Designing a minibinder against a DUF1569 domain protein

The target is a DUF1569 domain-containing protein from a Flavobacteriaceae bacterium, and the sequence used here may represent a single domain of it.

Target sequence: MKSIIKINEHLTYIESVVSEHQVKNPSVSSNSVGWQIDHSLKVFNNIINYLKTAPTDKASKISISGRLFLGINYIPRGKGKAPKLVLPNNDITTETLQSQLGEAKENLQSISSLDPQATFKHSYFGVLDLKQSIRFVEVHTNHHIKIIKDILK

The site centres on a helical stretch of the target carrying I64, S65, R67, L68, F69, G71 and I72. Loops contribute K61, S63, Y74, P76, K79, G80, S123, Y124 and F125, so the surface combines nonpolar and aromatic side chains with several positive charges. All structures and effects on binding described here come from a prediction model, and none is a laboratory measurement.

The starting binder, 90 residues long: QEYVLDANGKKVKLYKEGDLEKLKGSPGLAPVRVDGEIYYMYLDEDFYPVVFDKNGRLLAVLDPKGEVLYRAKDVTEDFIKSLDNFEIIN

Predicted structure:
Amino acid sequence: MKSIIKINEHLTYIESVVSEHQVKNPSVSSNSVGWQIDHSLKVFNNIINYLKTAPTDKASKISISGRLFLGINYIPRGKGKAPKLVLPNNDITTETLQSQLGEAKENLQSISSLDPQATFKHSYFGVLDLKQSIRFVEVHTNHHIKIIKDILK
Amino acid sequence: QEYVLDANGKKVKLYKEGDLEKLKGSPGLAPVRVDGEIYYMYLDEDFYPVVFDKNGRLLAVLDPKGEVLYRAKDVTEDFIKSLDNFEIIN
């Protein structure tokens, strides 16, 4: 699965910039590098953890918007609503980010053991199977990595 | 007509001839193939799919859940259904 390779590259990059977590650039985002990392890792870990026990008896039913979203690998900046569960809600430290990163690395390795028919329901994109869900995580993490890179320019 | 309303009363832009050219280079725009023919699809900033023919004429606008908000007069229900099978051209 190409998305696993890309996500591994994303996690390697994130690890290389954890020490910059306090850096901000208001012209790029109102949120710090650490915010981008925390949010990205929360979305990744929450989706993978959910898929471990998710229903496997539903067929995927992805919307046209979802297929286009996954295919173009692009999120408009400053748009969309994130569930409170995946928003940063505490002090962000190198230690908390490294803990989330450690969990993400373990979850990345576990993907090969997940049921390909496991499904994740997205409010806009419909019912995504394992492959589509991992692609969603790739697109979402890539979006925040672009923001991190712009903050650090 | 400059816009349509979605189910929540939100204004959704109806793109005009020439707007496709302005969107070229946007990461949200992709050329697509539907049943062997070439079109352009644009995912706007609120995740509304916008469909243009190859010449930039607006054919359809959908909401994020796939409900049709706008359809040009000559666009059939069969064409709308065929959009489920689009392929992005690399």
């Amino acid at each position: 699965m190409k998305s696993i390779i890309k996500i591994n590259e994303h996690l390697t990059y994130i690890e290389s910039v954890v020490s910059e977590h306090q850096v901000k650039n208001p012209s790029v985002s109102s949120n710090s590098v650490g915010w981008q990392i925390d949010h990205s890792l929360k979305v990744f870990n929450n989706i993978i953890n959910y898929l471990k026990t998710a229903p496997t008896d539903k067929a995927s039913k992805i919307s046209i918007s979802g297929r286009l979203f996954l295919g173009i690998n692009y999120i408009p900046r400053g748009k969309g609503k994130a569930p409170k569960l995946v928003l940063p809600n505490n002090d962000i430290t190198t230690e908390t980010l490294q803990s989330q990163l450690g969990e993400a690395k373990e979850n990345l390795q576990s993907i090969s053991s997940l049921d390909p028919q496991a499904t994740f329901k997205h409010s806009y994109f419909g019912v995504l199977d394992l492959k589509q869900s991992i692609r969603f995580v790739e697109v979402h993490t890539n979006h925040h990595i672009k923001i991190i890179k712009d903050i650090l320019k | 007509q400059e816009y349509v309303l979605d189910a929540n009363g939100k204004k959704v832009k109806l793109y005009k001839e020439g707007d496709l050219e302005k969107l070229k280079g946007s990461p949200g725009l992709a050329p697509v193939r539907v049943d062997g023919e070439i079109y352009y699809m644009y995912l706007d900033e609120d995740f509304y799919p916008v469909v243009f023919d190859k010449n930039g004429r607006l054919l359809a606008v959908l909401d994020p859940k796939g409900e049709v908000l706008y359809r040009a007069k000559d666009v059939t229900e069969d064409f709308i259904k065929s959009l489920d099978n689009f392929e992005i051209i690399n």

On the binder's fourth strand, M41 rests on target L68, and L43 on target L68, F69 and I72. On the fifth, F47 contacts target F69, P76, Y124 and F125 and makes a backbone hydrogen bond to S65, while P49 lies against target I64 and S65. Near the binder's C terminus, F86 meets target R67 and L68, and I88 covers target G71. Each step mutates the working design, the best so far, and is compared with it. Mutated positions always belong to the binder.

We begin with Y to L at position 42, which is predicted to be neutral. This residue lies on the fourth strand between M41 and L43, and both tyrosine and leucine only graze target L68. Neighbouring side chains on a strand usually point to opposite faces, which may explain its small part in the interface. Binder F47 picks up target I75 without evident benefit, and the working design keeps Y42.

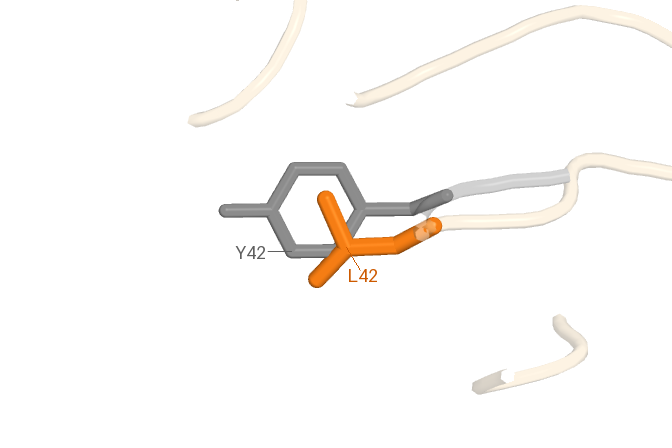
Y to L at position 42, with the old side chain gray and the new one orange; target residues, blue in these close-ups, are too distant to appear here. Here and below, any dashes link polar atoms that lie close in one sampled model; only those that persist from model to model count as bonds in the text.

The next step combines D to W at position 44 with F to I at position 86, and the model finds the result less likely to bind. On the fourth strand, D44 brushes target P76, whereas tryptophan finds no stable partner. In the C-terminal loop, isoleucine still touches target R67 but loses phenylalanine's contact with L68 and its backbone hydrogen bond to R67. New contacts elsewhere, including binder I88 with target L68, do not compensate. Losing the ring is a plausible cause, but the two mutations cannot be separated. Neither is kept.

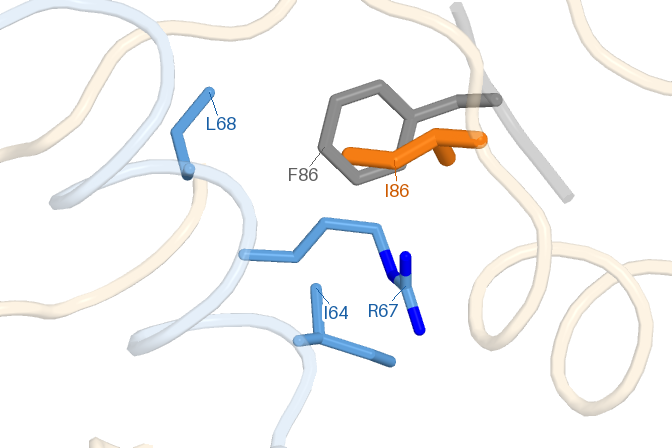
F to I at position 86, shown with target I64, R67 and L68.

Changing P to K at position 27 is predicted to be neutral. This loop residue lies against target Y74 before and after, since the hydrocarbon part of lysine can rest on a ring much as proline does. The new positive charge sits near target K146, but any repulsion seems too small to matter. P27 stays.

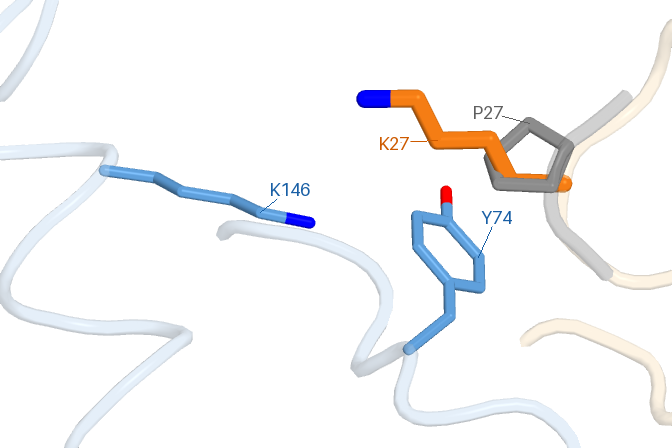
P to K at position 27, shown with target Y74 and K146.

With I to T at position 88, the binder is less likely to bind, by the model. Isoleucine in this loop covers target G71, where the absence of a side chain exposes the helix backbone to a nonpolar partner. The smaller, more polar threonine hardly reaches it, and binder P49 also loses target I64. We can infer that nonpolar bulk is useful here, and I88 is retained.

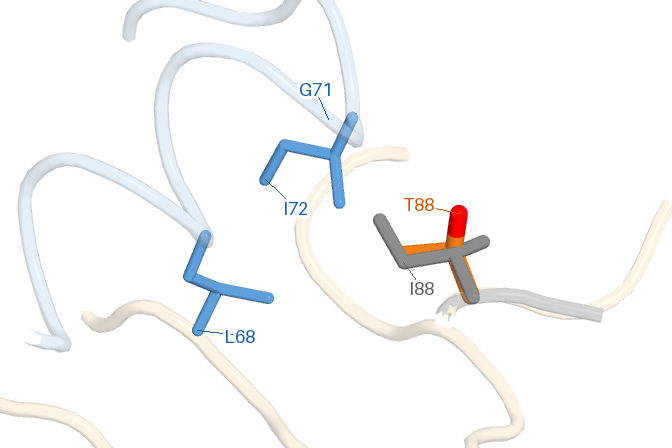
I to T at position 88, shown with target L68, G71 and I72.

Y to D at position 42 is predicted to be deleterious. Aspartate, like tyrosine, only skims target L68, so the differences lie elsewhere: binder L43 loses target I72 and binder E45 loses target P76, although F47 gains target G80. Aspartate is poorly suited to strands, and it may disturb one that leucine leaves intact. A residue can thus matter through the way it holds its neighbours. The working design is unchanged.

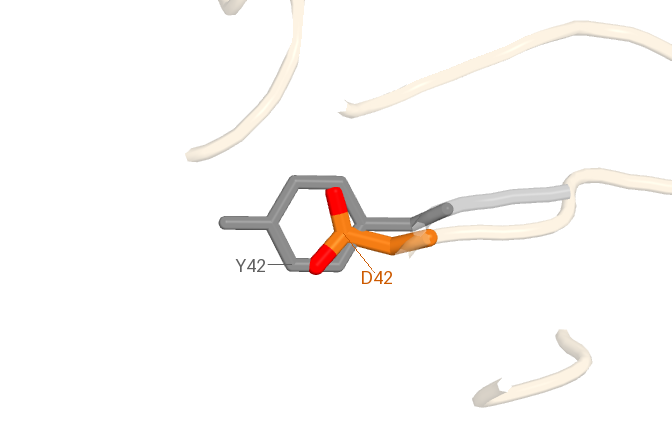
Y to D at position 42, with no target residue near enough to draw.

Pairing P to E at position 49 with K to A at position 65 is predicted to be strongly deleterious. Proline on the fifth strand fits against target I64 and S65, whereas glutamate leaves I64 and lies against S65 and L68. Position 65, in a binder loop, has only glancing contacts, such as with target S63 and Y124, in either form. Binder F47 loses its hydrogen bond to target S65, binder D63 gains one, and binder L62 comes off target I64. A charge on this nonpolar patch is the likelier culprit, though it is not tested alone. Both mutations are dropped.

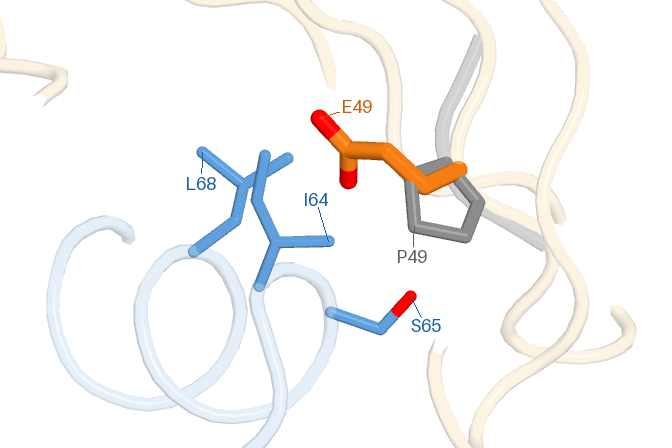
P to E at position 49, shown with target I64, S65 and L68.

A to I at position 30 together with L to I at position 43 makes the design less likely to bind, according to the model. On the third strand, the larger residue 30 now reaches target L68 and I72. Residue 43 keeps target L68 and F69 but trades I72 for S65. Meanwhile binder F47 loses target F125, and binder L62 loses target I64. Isoleucine branches closer to the backbone than leucine does, and the pair may crowd the interface out of position. Neither is carried forward.

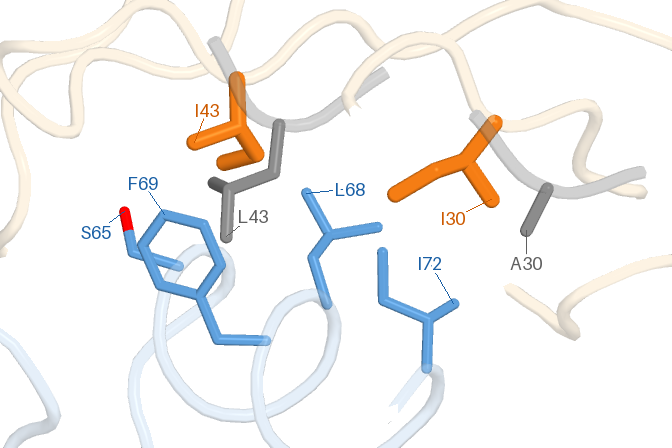
L to I at position 43 and A to I at position 30, shown with target S65, L68, F69 and I72.

The model rates M to I at position 41, combined with F to H at position 47, as deleterious. Residue 41 stays on target L68. Histidine at 47 preserves the backbone hydrogen bond to target S65 and the contacts with F69 and P76, but no longer engages Y124 or F125. Binder L43 and E45 also lose target I72 and P76, respectively. A smaller, more polar ring probably suits this aromatic cluster less well, although the mutation at 41 may contribute. M41 and F47 remain.

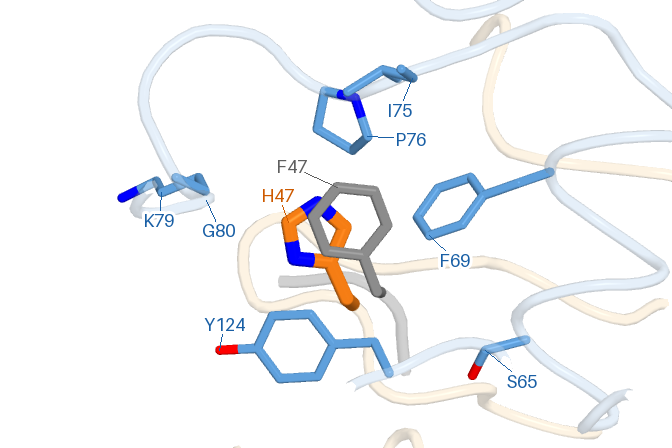
F to H at position 47, shown with target residues including S65, F69, P76 and Y124.

After L to Y at position 43 and F to V at position 86, the design is predicted to be far less likely to bind. The model cannot place it on the target with confidence, so there are no new contacts to interpret. Tyrosine may be too large for the space among target L68, F69 and I72, and valine too short to span target R67 and L68, but these are guesses from the old contacts. The pair is rejected.

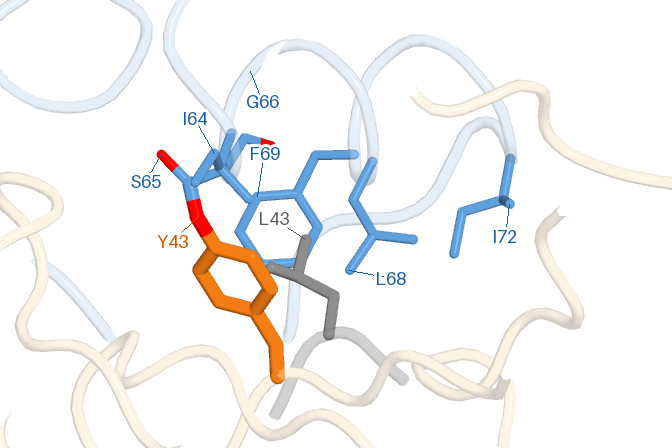
L to Y at position 43, shown with target residues including L68, F69 and I72.

On its own, F to Y at position 86 is predicted to be deleterious. Tyrosine keeps the contacts with target R67 and L68, adds I64, and hydrogen bonds to the backbone of I64 and L68. Binder M41 and I88 gain contacts too, while binder L43 loses target I72. These mostly added contacts do not explain the outcome. Possibly the hydroxyl costs more to remove from water than its hydrogen bonds return. F86 is kept.

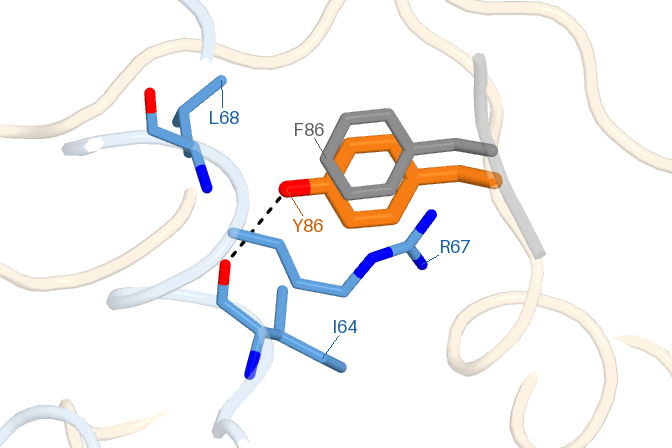
F to Y at position 86, shown with target I64, R67 and L68.

Introducing M to F at position 41 along with F to E at position 86 is strongly deleterious in the prediction, and no reliable binding arrangement emerges. Both original residues lean on target L68. Glutamate could in principle pair with target R67, but it lacks the broad nonpolar face of phenylalanine, and a rigid ring at 41 may fit less easily than flexible methionine. Either could be responsible, and both are discarded.

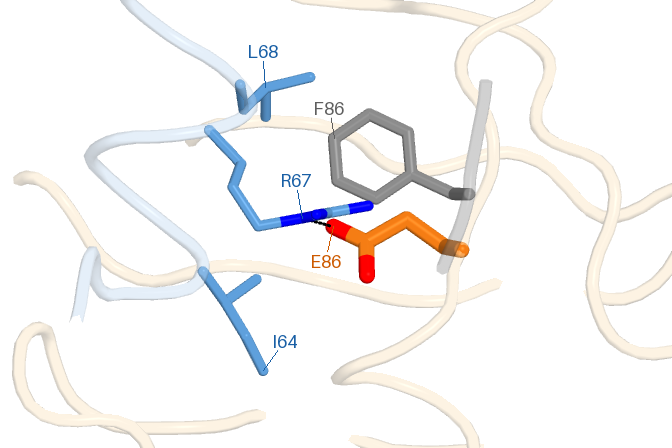
F to E at position 86, shown with target I64, R67 and L68.

D to T at position 46 with K to N at position 65 leaves predicted binding about the same. Both are loop residues at the fringe: 46 gives up a faint contact with target K79, and 65 keeps only a faint one with target S63. Binder P64 gains a backbone hydrogen bond to target I64 and a contact with S65, while binder E45 loses target P76 and binder L62 loses target I64. These shifts may offset one another, and the working design stands.

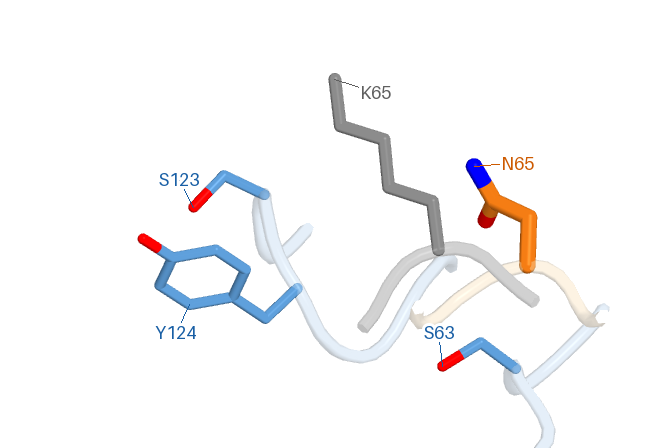
K to N at position 65, shown with target S63, S123 and Y124.

L to K at position 43 leaves the binder much less likely to bind, by the model, and without a dependable placement on the target. Leucine sits among target L68, F69 and I72, where a lysine would presumably have to bury its charge with no partner. Because this mutation comes alone, it directly shows the position's sensitivity. L43 is retained.

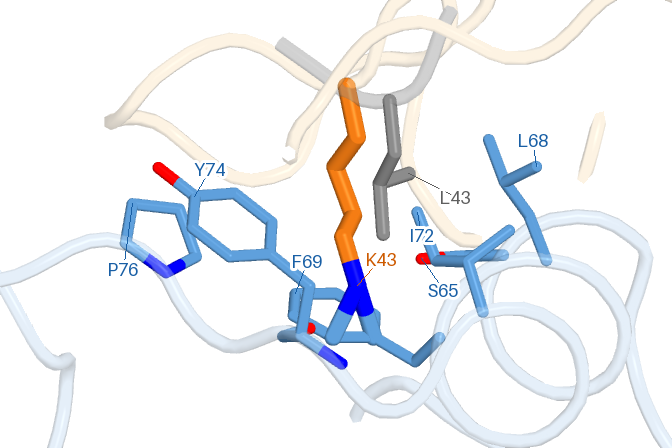
L to K at position 43, shown with target residues including L68, F69 and I72.

G to A at position 28 is predicted to be beneficial. Glycine in this loop makes only passing contact with target I72 and Y74, whereas alanine settles against Y74, next to binder P27. The methyl group probably adds nonpolar contact with the ring, and it may also make the loop less flexible. A28 enters the working design.

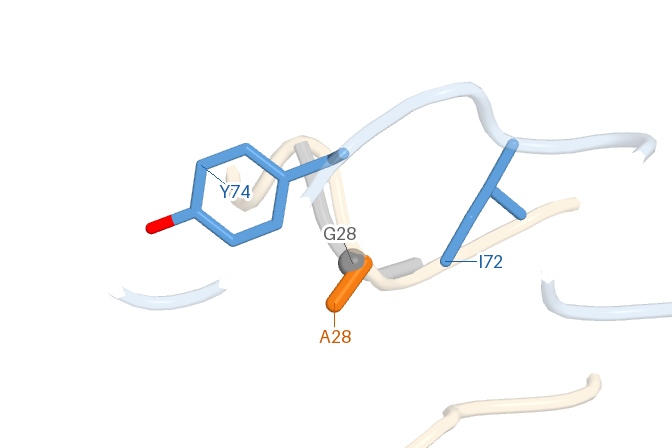
G to A at position 28, shown with target I72 and Y74.

With A28 in place, V to N at position 50 plus R to K at position 57 makes the design more likely to bind, by the model. Neither position, 50 on the fifth strand or 57 in a loop, holds a lasting contact with the target before or after. The contacts therefore offer no explanation, and neither mutation can be credited alone. An indirect effect on the binder's shape is possible. Both are carried forward.

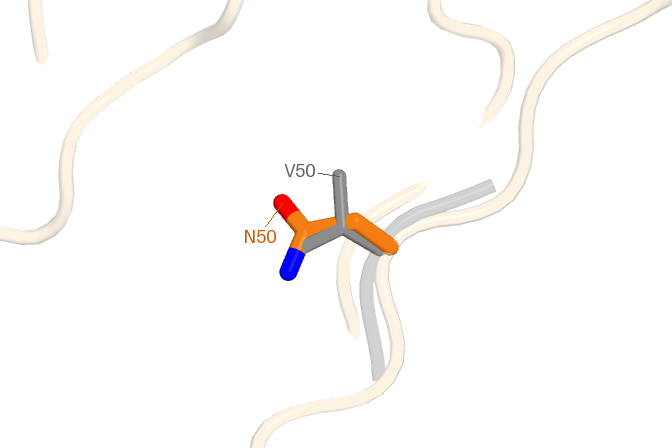
V to N at position 50, with no target residue within drawing distance.

The best design overall carries A28, N50 and K57. It is predicted to be far more likely to bind than the start, and its interface is modelled with confidence. The central nonpolar contacts largely persist, and the model now shows salt bridges from binder E45 to target K79 and from binder D84 to target K61.

Final sequence: QEYVLDANGKKVKLYKEGDLEKLKGSPALAPVRVDGEIYYMYLDEDFYPNVFDKNGKLLAVLDPKGEVLYRAKDVTEDFIKSLDNFEIIN

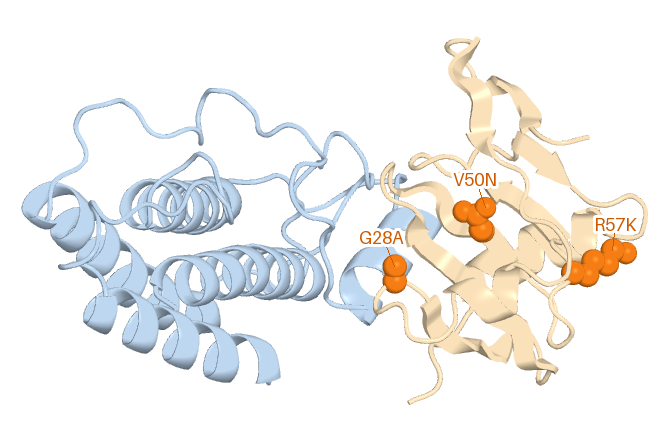
The final complex, with the target pale blue, the binder pale orange and the side chains that differ from the start as orange spheres.

For this target, the predictions favor a well-fitted nonpolar surface against I64, L68, F69 and I72. In the binder, that means leucine at 43, phenylalanine at 86 against target R67 and L68, and a nonpolar residue such as isoleucine at 88 over target G71. They also support keeping F47 against target F69, Y124 and F125, along with M41 and P49, though these are tested only in pairs. At the edge, alanine at 28 is preferred to glycine beside target Y74, and N50 with K57 is favored for reasons that remain unclear. Positions 27, 46 and 65 appear more tolerant. The predictions argue against charge in the nonpolar centre, aspartate at 42 and an added hydroxyl at 86, and they warn against judging a mutation only by the contacts it gains.